How do you grip a surface where acidic and basic side chains crowd among tyrosines and exposed loop backbone? This site on MJ0448, an uncharacterized protein from Methanocaldococcus jannaschii, asked a nanobody to accommodate charge, shape and hydrogen bonding at once.

Target sequence: MIKILVDNTAYKKFFAQHGFSALIEINNKRILFDAGQNSITLRENLRLFNEKEGFDYIVLSHGHYDHCDGLKYVIENDLINGKVIAHKDAFLDKYAGNRYIGIDEEIKEYLLKKADLEIIEEPYKIDKDIIVSGYVPREYEYEMEEFQCIKDGKRVKDEVNDDMFLIAKGILITGCSHSGIINVVEYGKKLSEIKGVLGGFHLVGVSDNYLNRIVDYFKSQDFWIMPMHCTGFKALTKLSQLNNFVYGHVGKIIGI

Starting nanobody: QVQLVESGGGMVQPGGSLRLSCAASGFQFLDTRMSWVRRAPGKGPEWVSAISWSGKKYSYADSVEGRFTISRDNAKNTLYLQMNSLKPEDTALYYCARDITVTESGFDYWGQGTQVTVSS

Here is the predicted structure of the unmutated complex.
Amino acid sequence: MIKILVDNTAYKKFFAQHGFSALIEINNKRILFDAGQNSITLRENLRLFNEKEGFDYIVLSHGHYDHCDGLKYVIENDLINGKVIAHKDAFLDKYAGNRYIGIDEEIKEYLLKKADLEIIEEPYKIDKDIIVSGYVPREYEYEMEEFQCIKDGKRVKDEVNDDMFLIAKGILITGCSHSGIINVVEYGKKLSEIKGVLGGFHLVGVSDNYLNRIVDYFKSQDFWIMPMHCTGFKALTKLSQLNNFVYGHVGKIIGI
Amino acid sequence: QVQLVESGGGMVQPGGSLRLSCAASGFQFLDTRMSWVRRAPGKGPEWVSAISWSGKKYSYADSVEGRFTISRDNAKNTLYLQMNSLKPEDTALYYCARDITVTESGFDYWGQGTQVTVSS
């Protein structure tokens, strides 16, 4: 089962919030992929799903607050039963223009000092059916919002090398695809057969030429897509016309 | 009901200081990023500063960096802006806002604002 816990769109009784989170439950493992932006949204959506148990793994797709700061709830309620998986760059101080967009310092301090933190760069198997990508190679051209981070006391361009995805029984789950959604999917195909792709495709603000290329790419694929979160309304209007499009929202349950 | 009530504005000479406060109620202030936004006469809104929910990460527009300090007191549900070395260009209506997205248009609730006037 995959349950969408946080997204910009919600169905009926669920709460919407800018951010992303999914619960994956297979092979007697409970995996939290991202935590959204805040405690109350994550808490209330878990309650509405009747999800009361802790998590055996937590996977951070990247170090932005709208994917990580919901961990405040998880930490304060002692819901981390096992490992937290992230790339080392998730913990950099991150900016969009002048705005800080990284992880809150209290969450960062807990993860670095108290959690069972597994830092990865290469593919990491949780089990036979569950793979975390690690670093995503940038083999295809893509458009990315301009981000910055602090490295060695200096503000530099942030390539978001910490962008990672998870595959669970052929379902690819991505936070924002800051490595480019074609790079995400093509690397995912090297790791597993792909049956579906869900999460943020980060197509807000991209050029029409790039968006048309993305639409053409997915039109030729034999798996379903569920673009959410940072995909953007313009991109959704075009992608929703594809035969393999699935509407995503908080409250969605995907059987696996 | 979400309520944001700004105070602490006034008239000040160039080089002076003011401290703005924003009393928040009707939502989980402890869980929420907050921002200060200003609107100068005849202009659109300008983002000034933002602070994370714990208060440990913050950021400033280039025009105010080094002069303004954002802070929060989570026990009192209050947001602050300490404004030093004020310039005539800082004359504006100052709002506190609930910051819910990474985009410039991501504020869902605003206060009434408090007026800051910097003139000799």
């Amino acid at each position: 089962m995959i349950k969408i816990l946080v997204d910009n769109t919600a169905y009926k009784k669920f709460f919407a919030q800018h951010g992303f989170s999914a619960l994956i439950e297979i092979n007697n493992k409970r995996i939290l992929f991202d935590a959204g932006q805040n405690s109350i949204t994550l808490r209330e959506n878990l309650r509405l799903f009747n999800e009361k148990e802790g998590f055996d793994y937590i996977v951070l797709s990247h170090g932005h607050y709208d994917h990580c700061d919901g961990l405040k709830y998880v930490i304060e309620n002692d819901l981390i039963n096992g490992k937290v998986i992230a790339h080392k760059d998730a913990f950099l101080d991150k900016y969009a223009g002048n705005r800080y967009i990284g992880i809150d310092e209290e969450i960062k301090e807990y993860l670095l000092k108290k959690a069972d933190l597994e830092i990865i760069e290469e593919p990491y198997k949780i089990d036979k059916d569950i793979i975390v990508s690690g670093y995503v190679p940038r083999e295809y051209e893509y458009e990315m919002e301009e981000f910055q981070c602090i490295k060695d006391g200096k503000r530099v361009k942030d390539e978001v090398n910490d962008d990672m995805f998870l595959i669970a029984k052929g379902i690819l789950i991505t936070g924002c695809s800051h490595s480019g959604i074609i790079n995400v999917v093509e690397y995912g195909k090297k790791l597993s057969e792909i049956k579906g792709v869900l999460g943020g495709f980060h197509l807000v603000g991209v050029s029409d030429n790039y968006l048309n290329r993305i639409v053409d790419y997915f039109k030729s694929q034999d798996f379903w897509i569920m673009p959410m979160h940072c995909t953007g309304f313009k991109a959704l209007t075009k992608l929703s016309q594809l035969n393999n499009f699935v509407y995503g929202h908080v409250g969605k349950i995907i059987g696996i | 009901q979400v309520q944001l009530v700004e105070s602490g504005g006034g008239m000040v000479q160039p080089g002076g200081s003011l401290r703005l406060s924003c009393a928040a109620s009707g939502f989980q202030f402890l869980d929420t990023r907050m921002s200060w936004v200003r609107r100068a006469p005849g202009k659109g809104p300008e983002w000034v500063s933002a602070i994370s929910w714990s208060g440990k990460k913050y950021s400033y527009a280039d025009s105010v960096e080094g002069r303004f300090t954002i802070s929060r007191d989570n026990a009192k549900n209050t947001l602050y802006l300490q404004m030093n070395s004020l310039k005539p260009e800082d004359t504006a209506l100052y709002y506190c806002a609930r910051d819910i997205t990474v985009t410039e248009s991501g504020f869902d609730y605003w206060g009434q604002g408090t007026q800051v006037t910097v003139s000799s």

Every structure and effect reported here came from computational prediction, not measurement. Residues are numbered sequentially along each chain, without an antibody numbering scheme.

## Variant 1: L30N

The binder's Leu30, in CDR1, only grazed target Lys72. The bottom line on L30N was greatly improved predicted binding, and it became the working design. Asn30 was just as peripheral, but neighboring Asp31 gained packing on target Asn38 and hydrogen bonds to Ser39, suggesting that the replacement helped the loop settle.

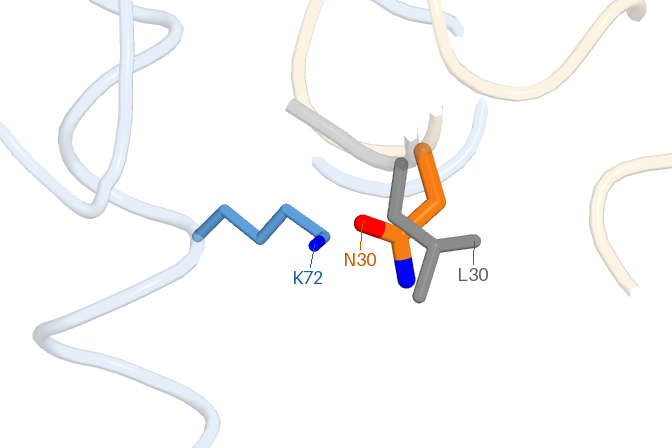
L30N beside target Lys72, with the old side chain gray, the new one orange and target residues blue. The close-ups each come from a single predicted structure, whose polar contacts are dashed; a bond that most other predictions lack is treated as absent in the text.

## Variant 2: K57H

In CDR2, Lys57 formed salt bridges with target Asp93 and Glu105 and rested on Tyr100, close to the similarly charged Lys108. What K57H produced was weaker predicted binding, so lysine stayed. Histidine hydrogen-bonded to Asp93, Tyr100 and Glu105, but binder Lys56, Ser59 and Ile100 lost contacts. Its rigid ring may have fitted awkwardly.

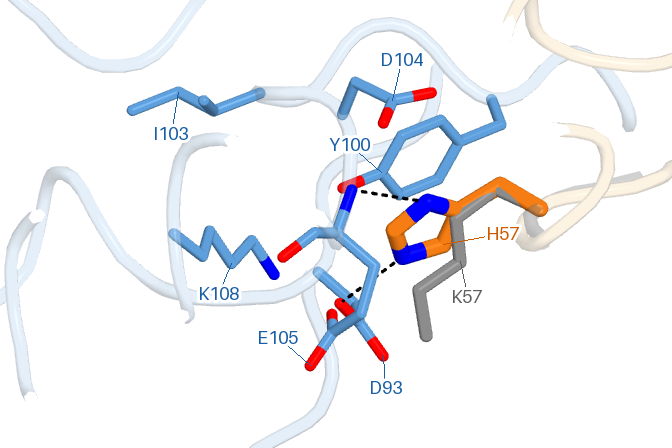
K57H with target Asp93, Tyr100, Glu105 and Lys108.

## Variant 3: K56H

Next door, binder Lys56 lay against target Glu105 and Glu106, pairing its charge with Glu106 and Glu109. Relative to the working design, modelled binding persisted essentially unchanged with K56H, which was not kept. Histidine preserved the packing without the salt bridges, which apparently contributed little.

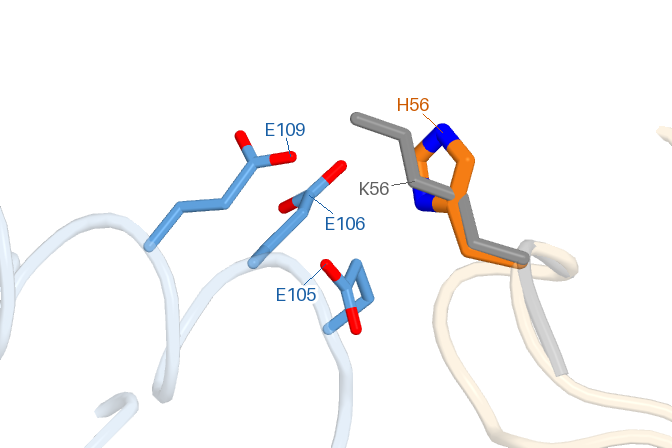
K56H with target Glu105, Glu106 and Glu109.

## Variant 4: K57N

Binder Lys57 still bridged target Asp93 and Glu105. Basically, K57N pushed predicted binding upward, and it was carried forward. Asparagine packed against Tyr100 and Glu105, hydrogen-bonding to the tyrosine and the glutamate's backbone. Since histidine had also removed the charge near target Lys108, the amide's compact shape probably mattered.

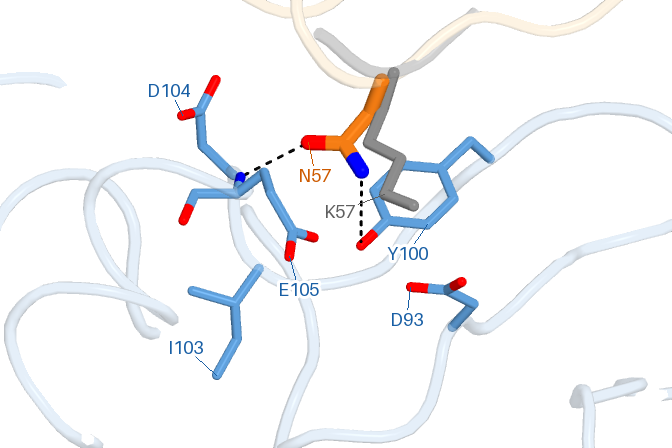
K57N with target Asp93, Tyr100 and Glu105.

## Variant 5: Q28W/W53Y

CDR1's Gln28 brushed target Ile40 and Arg43, while CDR2's Trp53 nestled against target Asp69, Lys72, Asp104, Glu106 and Ile107. Once Q28W/W53Y was made, the computed interaction remained about as strong, and neither replacement was kept. Trp28 pressed against Ile40 and Arg43, whereas Tyr53 gave up the Glu106 contact and a hydrogen bond to Asp104. A gain may have offset a loss, or both may have been neutral.

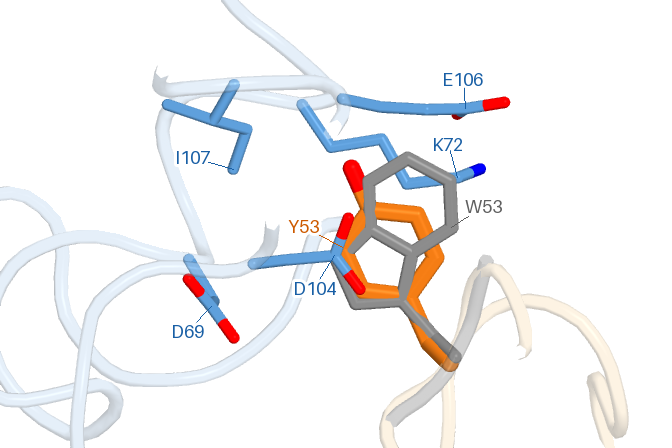
W53Y with target Asp69, Lys72, Asp104, Glu106 and Ile107.

## Variant 6: Q28F/F107D

Binder Gln28 still skimmed target Ile40 and Arg43, and CDR3's Phe107 scarcely reached target Arg99. The net result of Q28F/F107D was largely unaffected predicted binding, so the pair was dropped. Phe28 packed against Ile40 and Asp107 formed a salt bridge with Arg99. Binder Asn57 lost its hydrogen bond to target Tyr100, possibly cancelling any benefit.

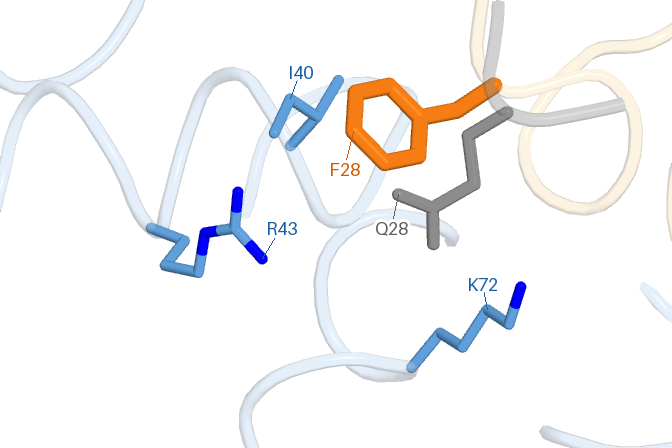
Q28F with target Ile40, Arg43 and Lys72.

## Variant 7: Q28Y/T103H

CDR3's Thr103 had no consistent partner, and binder Gln28 had only its glancing contacts. Q28Y/T103H produced slightly tighter predicted binding, and both replacements entered the working design. Tyr28 leaned on target Ile40, while His103 just reached target Glu145 and His202. Either could have helped by extending the interface, but neither was tested alone.

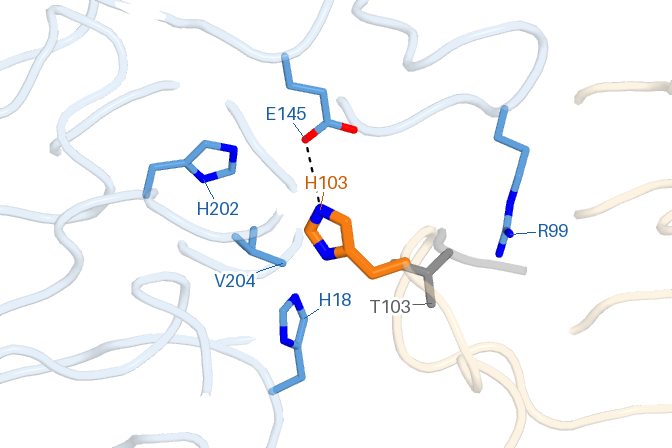
T103H with target Glu145, His202 and Val204.

## Variant 8: A50I

Ala50, in CDR2, made no lasting contact with the target. Compared with the working design, A50I left expected binding about level and was set aside. Isoleucine lightly touched target Arg99 and Tyr100, while binder Ser59 lost its packing on Arg99. Contacts seemed to be redistributed without net benefit.

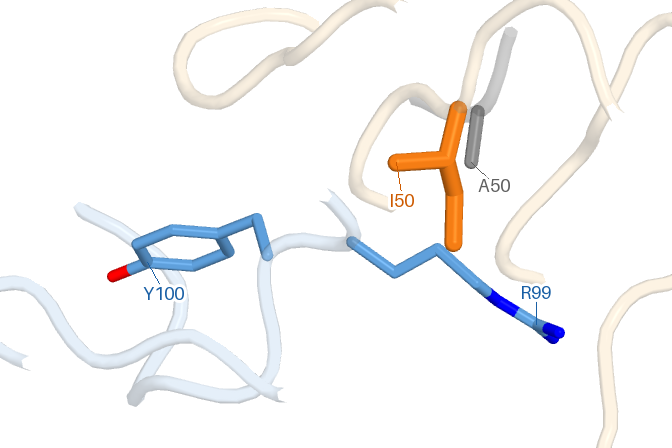
A50I with target Arg99 and Tyr100.

## Variant 9: A50L

Leucine was next to replace the binder's unengaged Ala50. In essence, A50L moved predicted binding nowhere, and alanine remained. Leu50 only grazed target Tyr100, and contacts shifted elsewhere, including in CDR3. Extra hydrophobic bulk alone appeared insufficient.

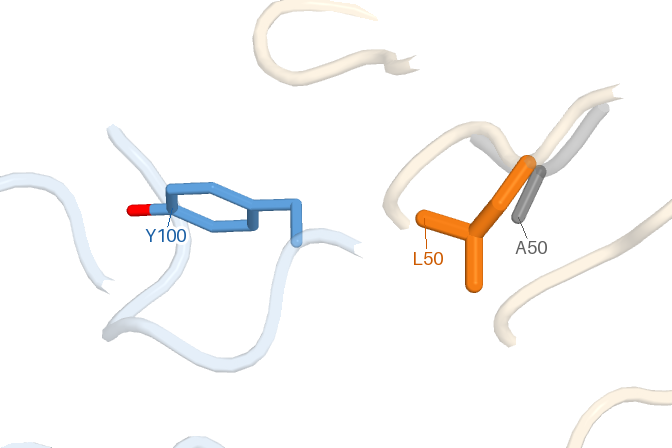
A50L with target Tyr100.

## Variant 10: S59L

CDR2's Ser59 sat against target Arg99 and hydrogen-bonded to the backbone of Tyr100. Once S59L was made, the predicted interaction was severely undermined, so serine stayed. The modelled complex was too uncertain to yield new contacts. Leucine lacks a hydroxyl and was plausibly too large to sit so near the target loop.

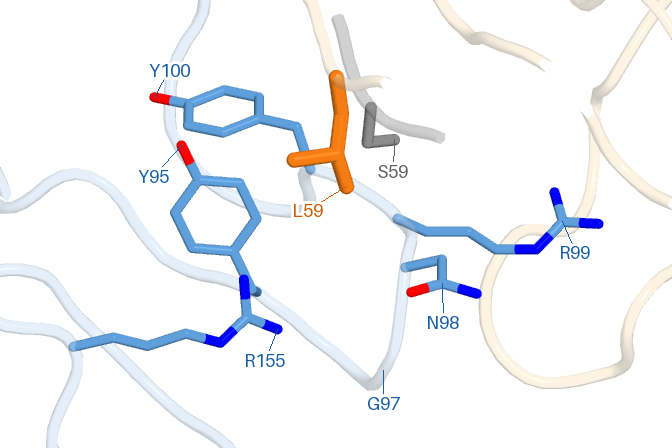
S59L with target Tyr95, Asn98, Arg99 and Tyr100.

## Variant 11: A50V

Binder Ala50 still lacked a steady partner. The upshot of A50V was improved predicted binding, and it joined the working design. Valine packed against target Arg99, while binder Ser59 shifted its packing from Arg99 to target Tyr95. A short, branched side chain probably fitted this space better than the larger isoleucine or leucine.

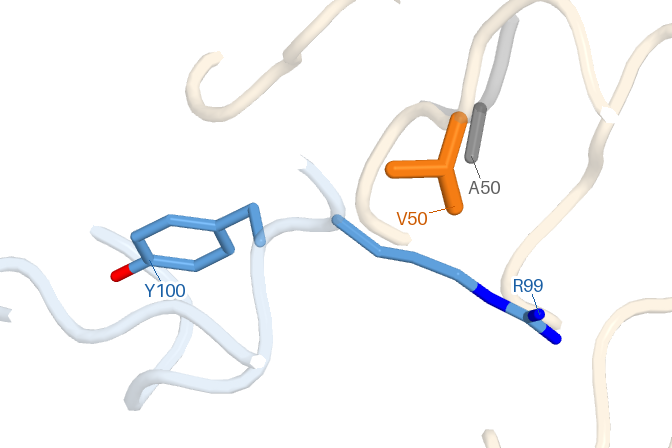
A50V with target Arg99 and Tyr100.

## Variant 12: R33Y

CDR1's Arg33 rested on target Tyr65 and hydrogen-bonded to the Tyr100 backbone, near the positive charge of Arg99. What R33Y yielded was weaker modelled binding, and it was discarded. Tyrosine hydrogen-bonded to target Asp69 and the backbone of Gly102 and Asp104. However, the Tyr100 bond disappeared, as did binder Asp31's contacts with target Asn38 and Ser39. Those losses may have outweighed the gains.

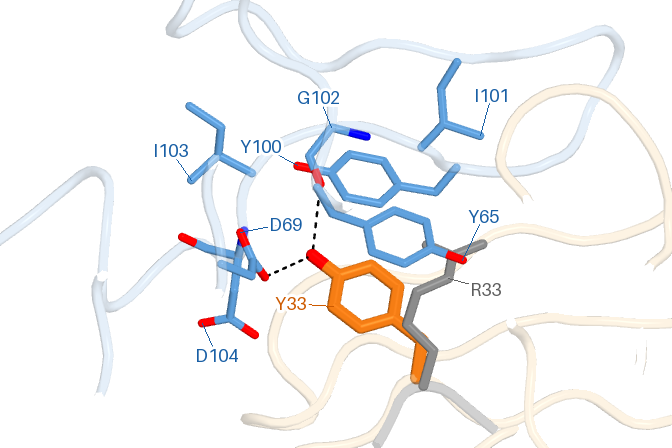
R33Y with target Tyr65, Asp69, Tyr100, Gly102 and Asp104.

## Variant 13: R33V/T101L

Binder Arg33 engaged target Tyr65 and Tyr100, while CDR3's Thr101 hydrogen-bonded to target His18 and, through its backbone, Arg99. Against the working design, predicted binding deteriorated sharply with R33V/T101L, and neither was retained. Val33 kept only the Tyr65 packing. Leu101 lay against target Tyr65 and Ile101, bonding to His18 through its own backbone. Lost side-chain hydrogen bonds offered a plausible explanation, though the replacements' effects could not be separated.

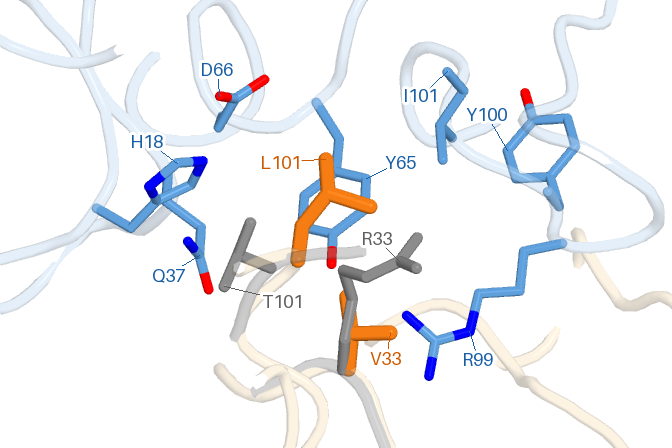
R33V/T101L with target His18, Tyr65, Arg99, Tyr100 and Ile101.

## Variant 14: F107Q

By this point, CDR3's Phe107 packed against target Arg99. Put simply, F107Q pushed computed binding downward, so phenylalanine stayed. Glutamine hardly reached Arg99, and binder Thr101 lost its hydrogen bond to target His18. Engaging Arg99 seemed useful, whether through a ring or perhaps through the salt bridge that aspartate had made earlier.

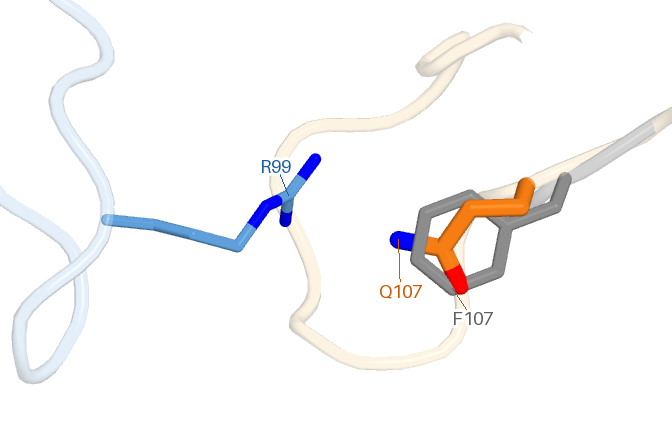
F107Q with target Arg99.

## What the predictions favored

The best design overall was variant 11, carrying Q28Y/L30N/A50V/K57N/T103H. Its interface was confidently modelled, and its predicted binding was far better than that of the starting nanobody.

Final sequence: QVQLVESGGGMVQPGGSLRLSCAASGFYFNDTRMSWVRRAPGKGPEWVSVISWSGKNYSYADSVEGRFTISRDNAKNTLYLQMNSLKPEDTALYYCARDITVHESGFDYWGQGTQVTVSS

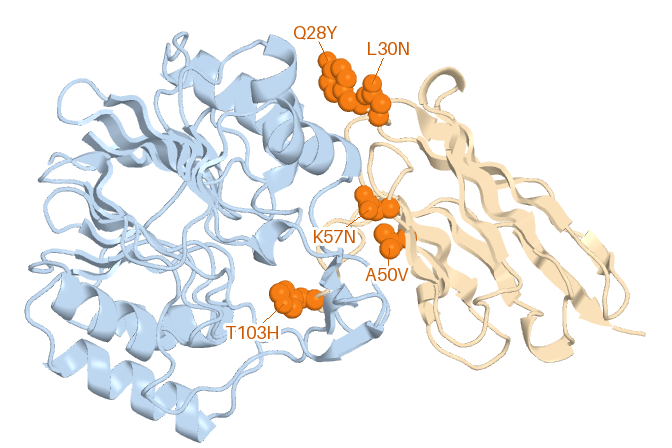
The final complex, with the target pale blue, the binder pale orange and side chains that differ from the start as orange spheres.

The predictions favored a close fit around the target loop from Asn98 to Asp104. On the binder, that meant a compact amide at 57, a small hydroxyl at 59, arginine at 33 reaching the backbone, and valine at 50 and phenylalanine at 107 against target Arg99. Asparagine was preferred to leucine at 30, apparently by helping binder Asp31 meet target Asn38 and Ser39. Binder Trp53 supplied broad aromatic packing and Thr101 a hydrogen bond to target His18, though neither was varied alone. Binder Tyr28 and His103 together added a little.

The choices to avoid were a bulky hydrophobe at 59, histidine at 57, tyrosine at 33, glutamine at 107, and aliphatic side chains at 33 and 101 together. Salt bridges from 56 and 57 appeared dispensable: even on this charged surface, predicted binding seemed to depend more on side-chain size and well-placed hydrogen bonds.